The surface this nanobody covers on its target, a DUF6930 domain-containing protein from the Parcubacteria group, has two neighboring parts. One is a loop leading into a strand, with hydrophobic side chains and accessible backbone. The other is the C-terminal helix and its tail, where nonpolar and charged residues mix. All structures and effects here come from a prediction model, and real binding may differ.

Target: MTLLKQDNVCPLSVEVDIAPAFGFGLITDKKGQRPGVPYLLLAAENQTGFVVGQHLAYYEEMYHHLSDIMERILLESPMHLPHQFLIKQEITRRNLQPLARSLNIKIKKTSRLTAIAEARRALSRFTSRTVS

Starting nanobody: QVQLQESGGGLVQPGGSLRLSCSASGSSLSINVMGWYRQALGKQRELVANIFAFFLTKYIDSVKGRFTISRDNAKNMVYLQMNSLKPEDTAVYFCNAEATGFRLSGEEYDYWGQGTQVTVSS

Predicted complex (target, then binder):
């Protein structure tokens, strides 16, 4: 039995969002190949704000493989499978649908992803922090 | 409130190894960044290693290749494996946690353990 502080009666929701990775210092510094802007997927537990996974890819690769990417994140994470994904964009919902159906996970579209917003601030601080 | 407790410090000869552990308990606040800091006698506390969630790590140059930070979310633990220890690694080592999820004011909440002594001496 997994010992979670969230009491087992609370439904587990994972927020999933994909956005350009501007604040993370991603530079193509060798040979100038792949000049596009990379995108960052973040997955975070809605109630705790804990980041359960991330993935960096160009736009087409991200969405073409979104269900496979998210499946890997869920398999590599120590958390329970969520009852639902929370997402903002229809393209995210559409491309996550195959995984959600296969795992019996609901998808809910929402205008606000609070855990993602906090995770992005924390990640930006983490990546910009100078280690001396 | 988050409570942090370190363990695993001790006396070791140069070239030896130690594994520090830190358990986190308490509040339901989100903790996405945990780390290890150290403070040698007469010096300021300095970062040693940080981990974001369980997969993105940063180290100071003097410990790269020798120290490994890791985190076990199922056990709510963070670890510092310290190999090839040198006398200059002697310090009190502190566990740190940075809370997120409530940061609408722009403030970060830092939590600190009490520290564990690591002494590297012949």
């Amino acid at each position: 039995m997994t010992l979670l502080k969230q009491d087992n009666v609370c439904p587990l929701s994972v927020e999933v969002d994909i956005a350009p990775a501007f604040g993370f210092g991603l530079i193509t510094d060798k040979k100038g190949q792949r000049p596009g802007v990379p995108y960052l997927l973040l997955a975070a537990e809605n109630q705790t704000g804990f980041v359960v996974g991330q993935h960096l890819a160009y736009y087409e690769e991200m969405y073409h493989h979104l269900s496979d990417i998210m499946e890997r994140i869920l398999l590599e994470s120590p958390m329970h499978l969520p009852h639902q994904f929370l997402i903002k964009q229809e393209i995210t919902r559409r491309n996550l649908q195959p995984l959600a159906r296969s795992l019996n996970i609901k998808i809910k579209k929402t205008s606000r992803l609070t855990a993602i917003a906090e995770a992005r601030r924390a990640l930006s601080r983490f990546t910009s922090r100078t280690v001396s | 409130q988050v409570q942090l407790q370190e363990s695993g410090g001790g006396l070791v000869q140069p070239g030896g190894s130690l594994r520090l552990s830190c358990s986190a308990s308490g509040s339901s606040l989100s903790i996405n960044v945990m780390g290890w800091y150290r403070q040698a006698l007469g010096k300021q506390r300095e970062l040693v290693a940080n981990i974001f969630a369980f997969f993105l790590t940063k180290y100071i140059d003097s410990v790269k290749g020798r120290f490994t930070i890791s985190r076990d979310n199922a056990k709510n633990m963070v670890y510092l494996q310290m190999n090839s220890l040198k006398p200059e690694d002697t310090a009190v080592y502190f566990c740190n946690a940075e809370a997120t999820g409530f940061r609408l004011s722009g403030e970060e909440y830092d939590y600190w353990g009490q520290g564990t002594q690591v002494t590297v001496s012949s």

Numbering runs sequentially along each chain, not by an antibody scheme. At the outset, the nanobody's CDR2 lies across both parts, with F52 touching target V51, A122, L123 and F126, while CDR3 meets the helix's arginines. Each step modifies the parent, the best design so far.

The first step, A53K/E98R/R103G, is predicted to bind far more weakly, and no reliable pose emerges. In the parent, A53 rests on target V51, E98 pairs with target R125 and R129, and R103 grazes target E118. Lysine may crowd a nonpolar site, and arginine at 98 would face like charges, but these effects cannot be separated.

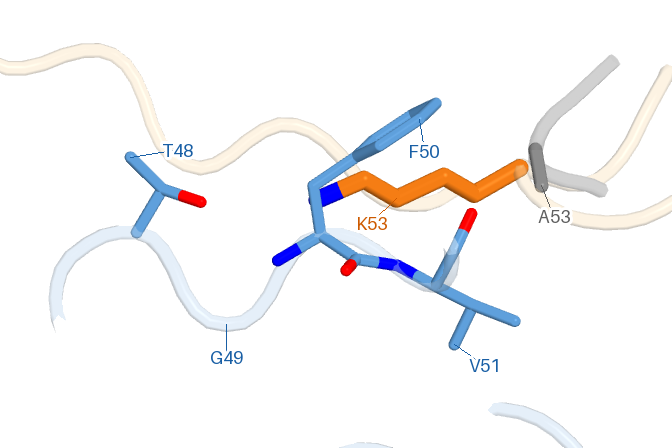
A53K laid onto the parent's pose near target F50 and V51, with the old side chain gray, the new one orange and target residues blue. Each close-up shows one of several predicted models, with close polar atoms joined by dashes; only those that persist from model to model count as bonds in the text.

With K58S/T100R, predicted binding is essentially unchanged. K58 hydrogen-bonds to the backbone of target F126, T127 and R129; serine loses those bonds and simply lies against target F126 and T130. R100 forms a salt bridge with target E118, where threonine had no stable contact. Gain and loss may cancel, and the parent stays.

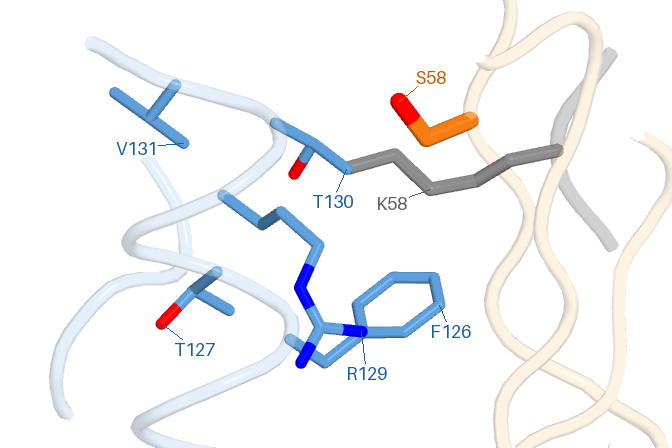
K58S beside target F126, T127, R129, T130 and V131.

T100S/F102Y is computed to be favorable and becomes the parent. S100 now brushes target E118, and Y102 touches it as lightly as phenylalanine did. Framework D61 gains a backbone hydrogen bond to target S132. Such small local changes do not explain the improvement.

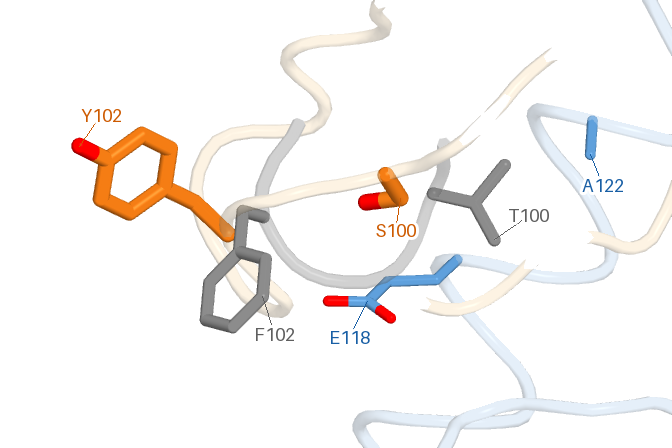
T100S and F102Y near target E118 and A122.

F55V/Y102V is predicted to diminish binding sharply, leaving no trustworthy pose. The parent's F55 spreads over target V51, G53 and Q54, whereas Y102 only skims target E118. Losing the ring on the strand looks the likelier cause, although both positions shrink at once.

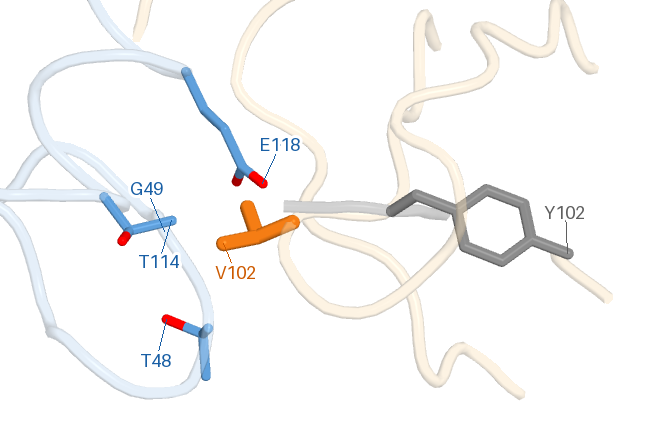
Y102V laid onto the parent's pose near target T48, G49, T114 and E118.

Predicted binding is also reduced by F55V/E98D. V55 reaches only target Q54, giving up target V51 and G53. The acid at 98 trades a salt bridge with target R129 for one with target R125. Glycine leaves a flat spot on a strand, which a ring can plausibly cover better than a short, branched valine.

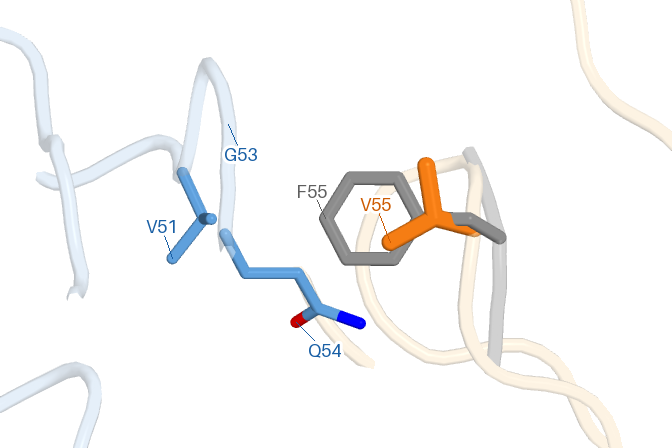
F55V against target V51, G53 and Q54.

S30A/E98D/Y102V leaves predicted binding about the same, so the parent is kept. Position 30 in CDR1 shifts from touching target G49 to touching target F50, with a backbone hydrogen bond to target T48. D98 pairs with target R125 and R129, though nanobody E108 loses R125, and V102 still grazes target E118. Since D98 and V102 are tolerated here, F55V becomes the main suspect in the previous two steps.

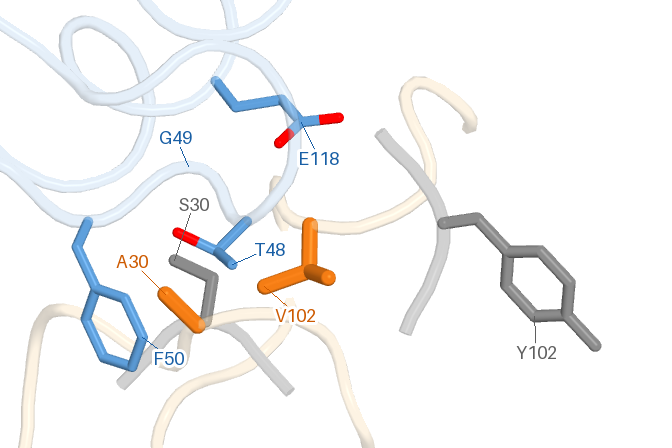
S30A and Y102V near target T48, G49, F50 and E118.

The S30L/L56M variant is predicted to bind much more weakly and has no dependable pose. S30 sits against target G49, and L56 against target Q54 and F126. Leucine may be too bulky beside the loop, or flexible methionine may fit less well at 56.

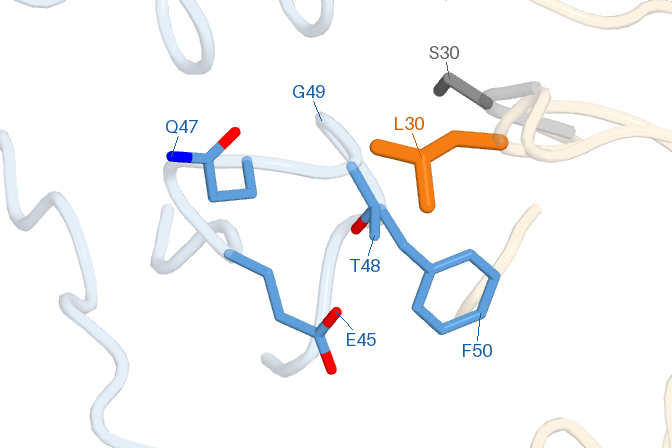
S30L laid onto the parent's pose beside target Q47, T48, G49 and F50.

S30I/F52Y/F54I is computed to be strongly unfavorable, again without a credible pose. Besides enlarging residue 30, it adds a hydroxyl to F52, which lies among nonpolar target V51, A122, L123 and F126. It also removes the ring with which F54 meets target F50 and P78. Any of these could spoil the fit.

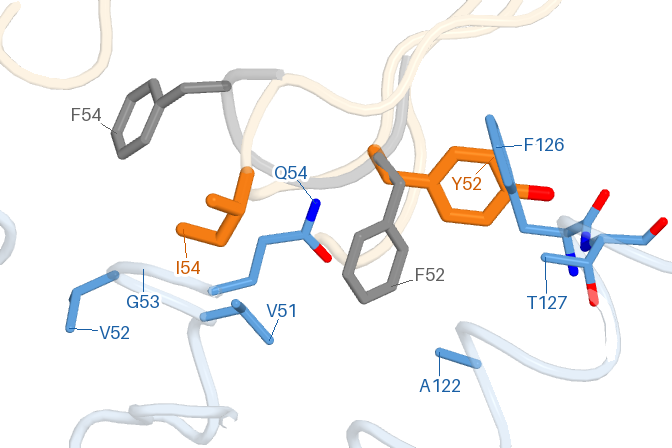
F52Y and F54I laid onto the parent's pose near target V51, V52, A122 and F126.

For I51N/E98V/G106A, predicted binding is greatly reduced, and the model cannot place the nanobody with confidence. I51 and G106 make only glancing contact with target F126 and R121, respectively. Valine at 98 cannot keep the salt bridge to target R129, and asparagine at 51 may disturb the nanobody's core, where this position usually points.

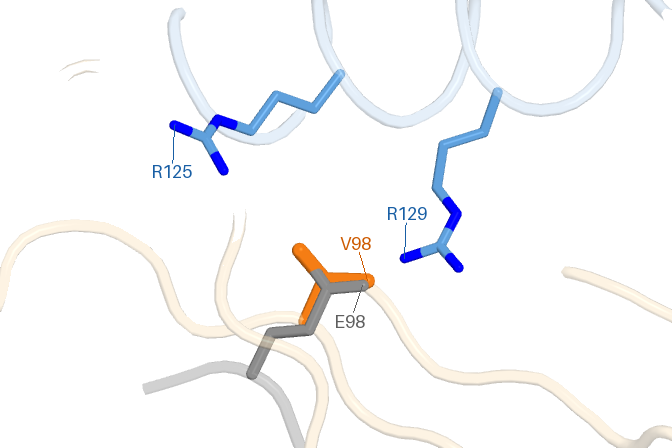
E98V beside target R125 and R129.

F55D/L56Y/S100M is predicted to diminish binding heavily and yields no reliable pose. Aspartate puts a charge where F55 covers target V51, G53 and Q54, probably a costly exchange. Tyrosine replaces the leucine on target Q54 and F126, and methionine lengthens the serine near target E118, but neither can be judged separately.

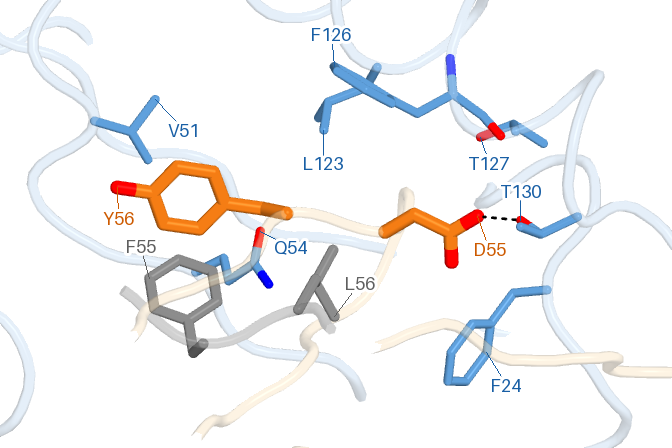
F55D and L56Y near target V51, Q54, L123 and F126.

N50S/G106A/E108P is predicted to bind more tightly and is carried forward. S50 has less contact with target F126 than asparagine had, and A106 loses glycine's faint touch on target R121. P108 still leans on target R125, without glutamate's salt bridge. Elsewhere, nanobody S100 gains a hydrogen bond to target E118, and framework N73 reaches target P78. The replaced residues themselves lose contact, so the benefit may be indirect, perhaps from proline stiffening CDR3.

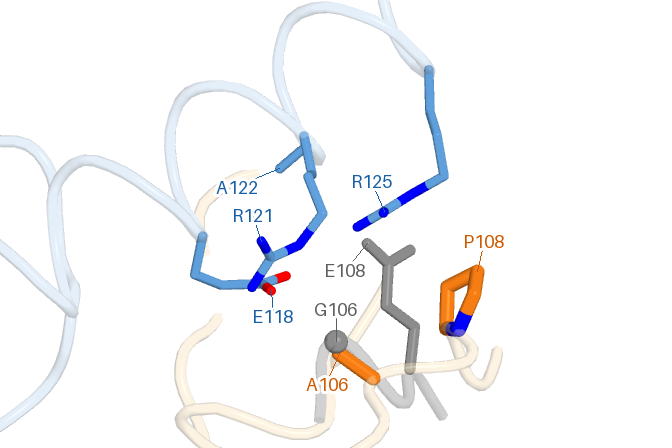
G106A and E108P near target E118, R121, A122 and R125.

Predicted binding falls steeply with F52H/L56R, and no convincing pose remains. Both parent residues rest on target F126, and F52 also touches target V51, A122 and L123. A polar histidine and a charged arginine would be expensive to bury in that hydrophobic patch.

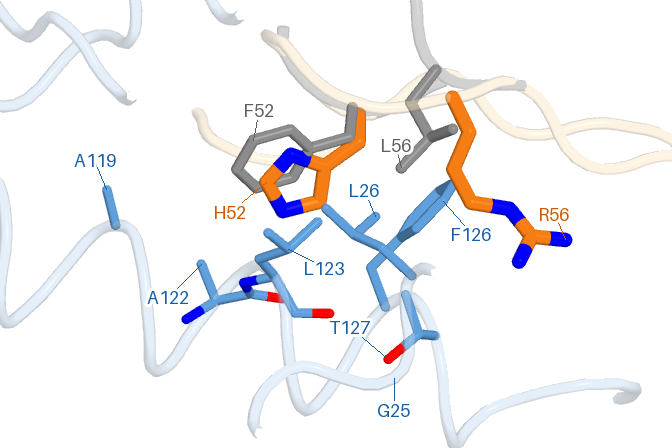
F52H and L56R laid onto the parent's pose near target L26, A122, L123 and F126.

S50N/A53G/A106G is computed to be unfavorable. N50 restores fuller contact with target F126, and residue 106 has no stable contact in either form. G53 merely brushes target F50 and V51, where alanine sat against V51. The missing methyl group and looser backbone are plausible causes, though the two reversions may contribute.

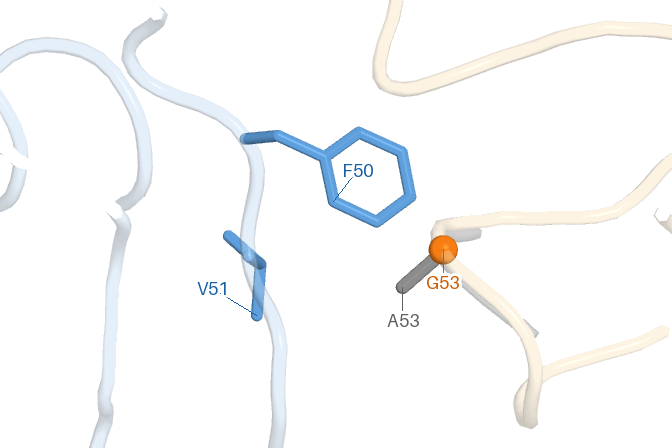
A53G beside target F50 and V51.

L56F/A106G is predicted to boost binding and becomes the parent. L56 touched only target F126, whereas F56 also reaches target L26, Q54 and L123. Neighboring A53 and F55 pick up target F50 and V52, respectively. Residue 106 stays off the target, so the likely explanation is a nonpolar ring filling the space between strand and helix, though it is not tested alone.

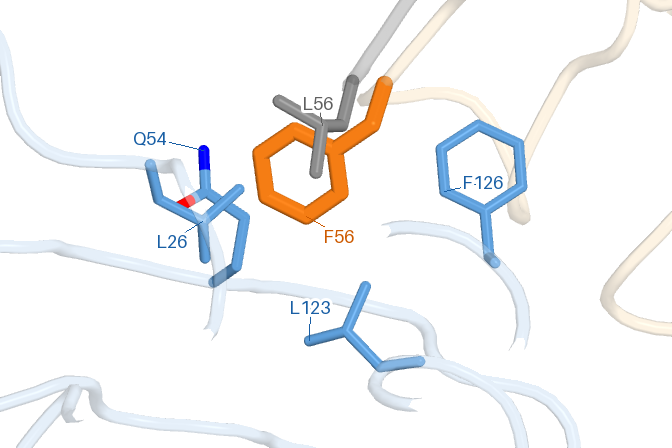
L56F among target L26, Q54, L123 and F126.

On this parent, F55V/E98D is predicted to bind far more weakly. V55 keeps target Q54 but loses target V51, V52 and G53. D98 makes no lasting contact, where glutamate paired with target R125 and R129. Nanobody A53, F54 and K75 also lose contacts, suggesting a wider shift. The shorter acid reached the arginines in earlier variants, so its reach seems to depend on context.

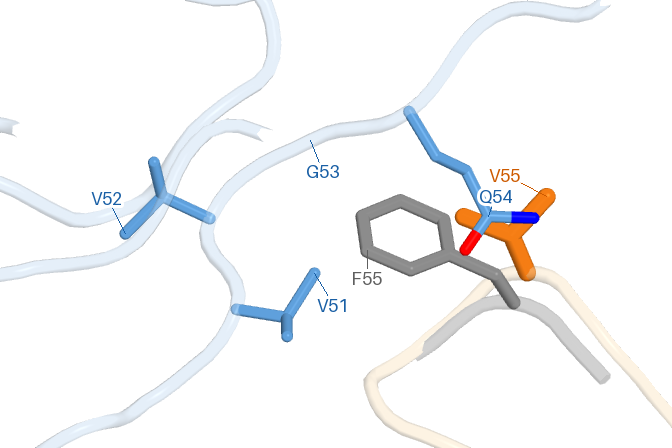
F55V against target V51, V52, G53 and Q54.

The best design is therefore the one from the L56F/A106G step, carrying N50S/L56F/T100S/F102Y/E108P relative to the start. It is predicted to bind far more tightly than the starting nanobody, with a confidently modelled interface.

Final nanobody: QVQLQESGGGLVQPGGSLRLSCSASGSSLSINVMGWYRQALGKQRELVASIFAFFFTKYIDSVKGRFTISRDNAKNMVYLQMNSLKPEDTAVYFCNAEASGYRLSGEPYDYWGQGTQVTVSS

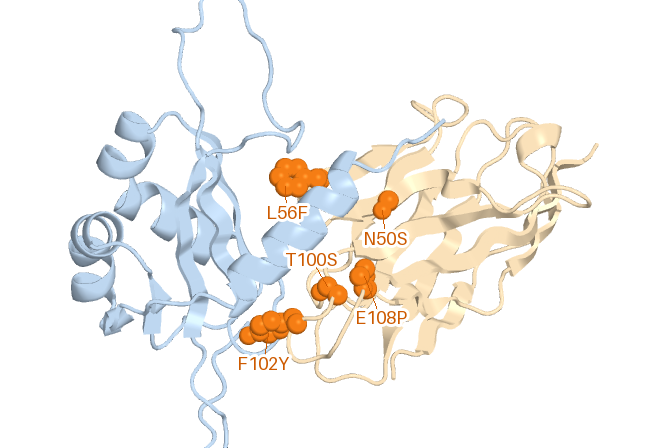
The final complex, with the target pale blue, the nanobody pale orange and side chains that differ from the start as orange spheres.

For this target, the predictions favor a nonpolar, aromatic CDR2. Nanobody F52 and F56 gather around target L123 and F126, F55 covers the strand from target V51 to Q54, and F54 meets target F50 and P78. Alanine suits position 53, between these rings. In CDR1, a small residue at 30 fits beside the target's loop, while N32 hydrogen-bonds to the backbone of target G49 and V51.

Along the helix, the predictions favor an acid at nanobody position 98, most dependably glutamate, facing target R125 and R129. A polar residue at 100 can engage target E118, and proline at 108 serves without a salt bridge. Y102 ends up between the target's loop and helix, bonded to the backbone of target N46, although valine was tolerated there in an earlier variant. Lysine at 58 bonds to the backbone at the helix's end, but its loss may be offset elsewhere.

The changes to avoid, each seen only alongside other replacements, are polar or charged groups at nanobody positions 51 to 56, loss of the rings at 54 and 55, glycine at 53, bulk at 30, and removal or reversal of the charge at 98.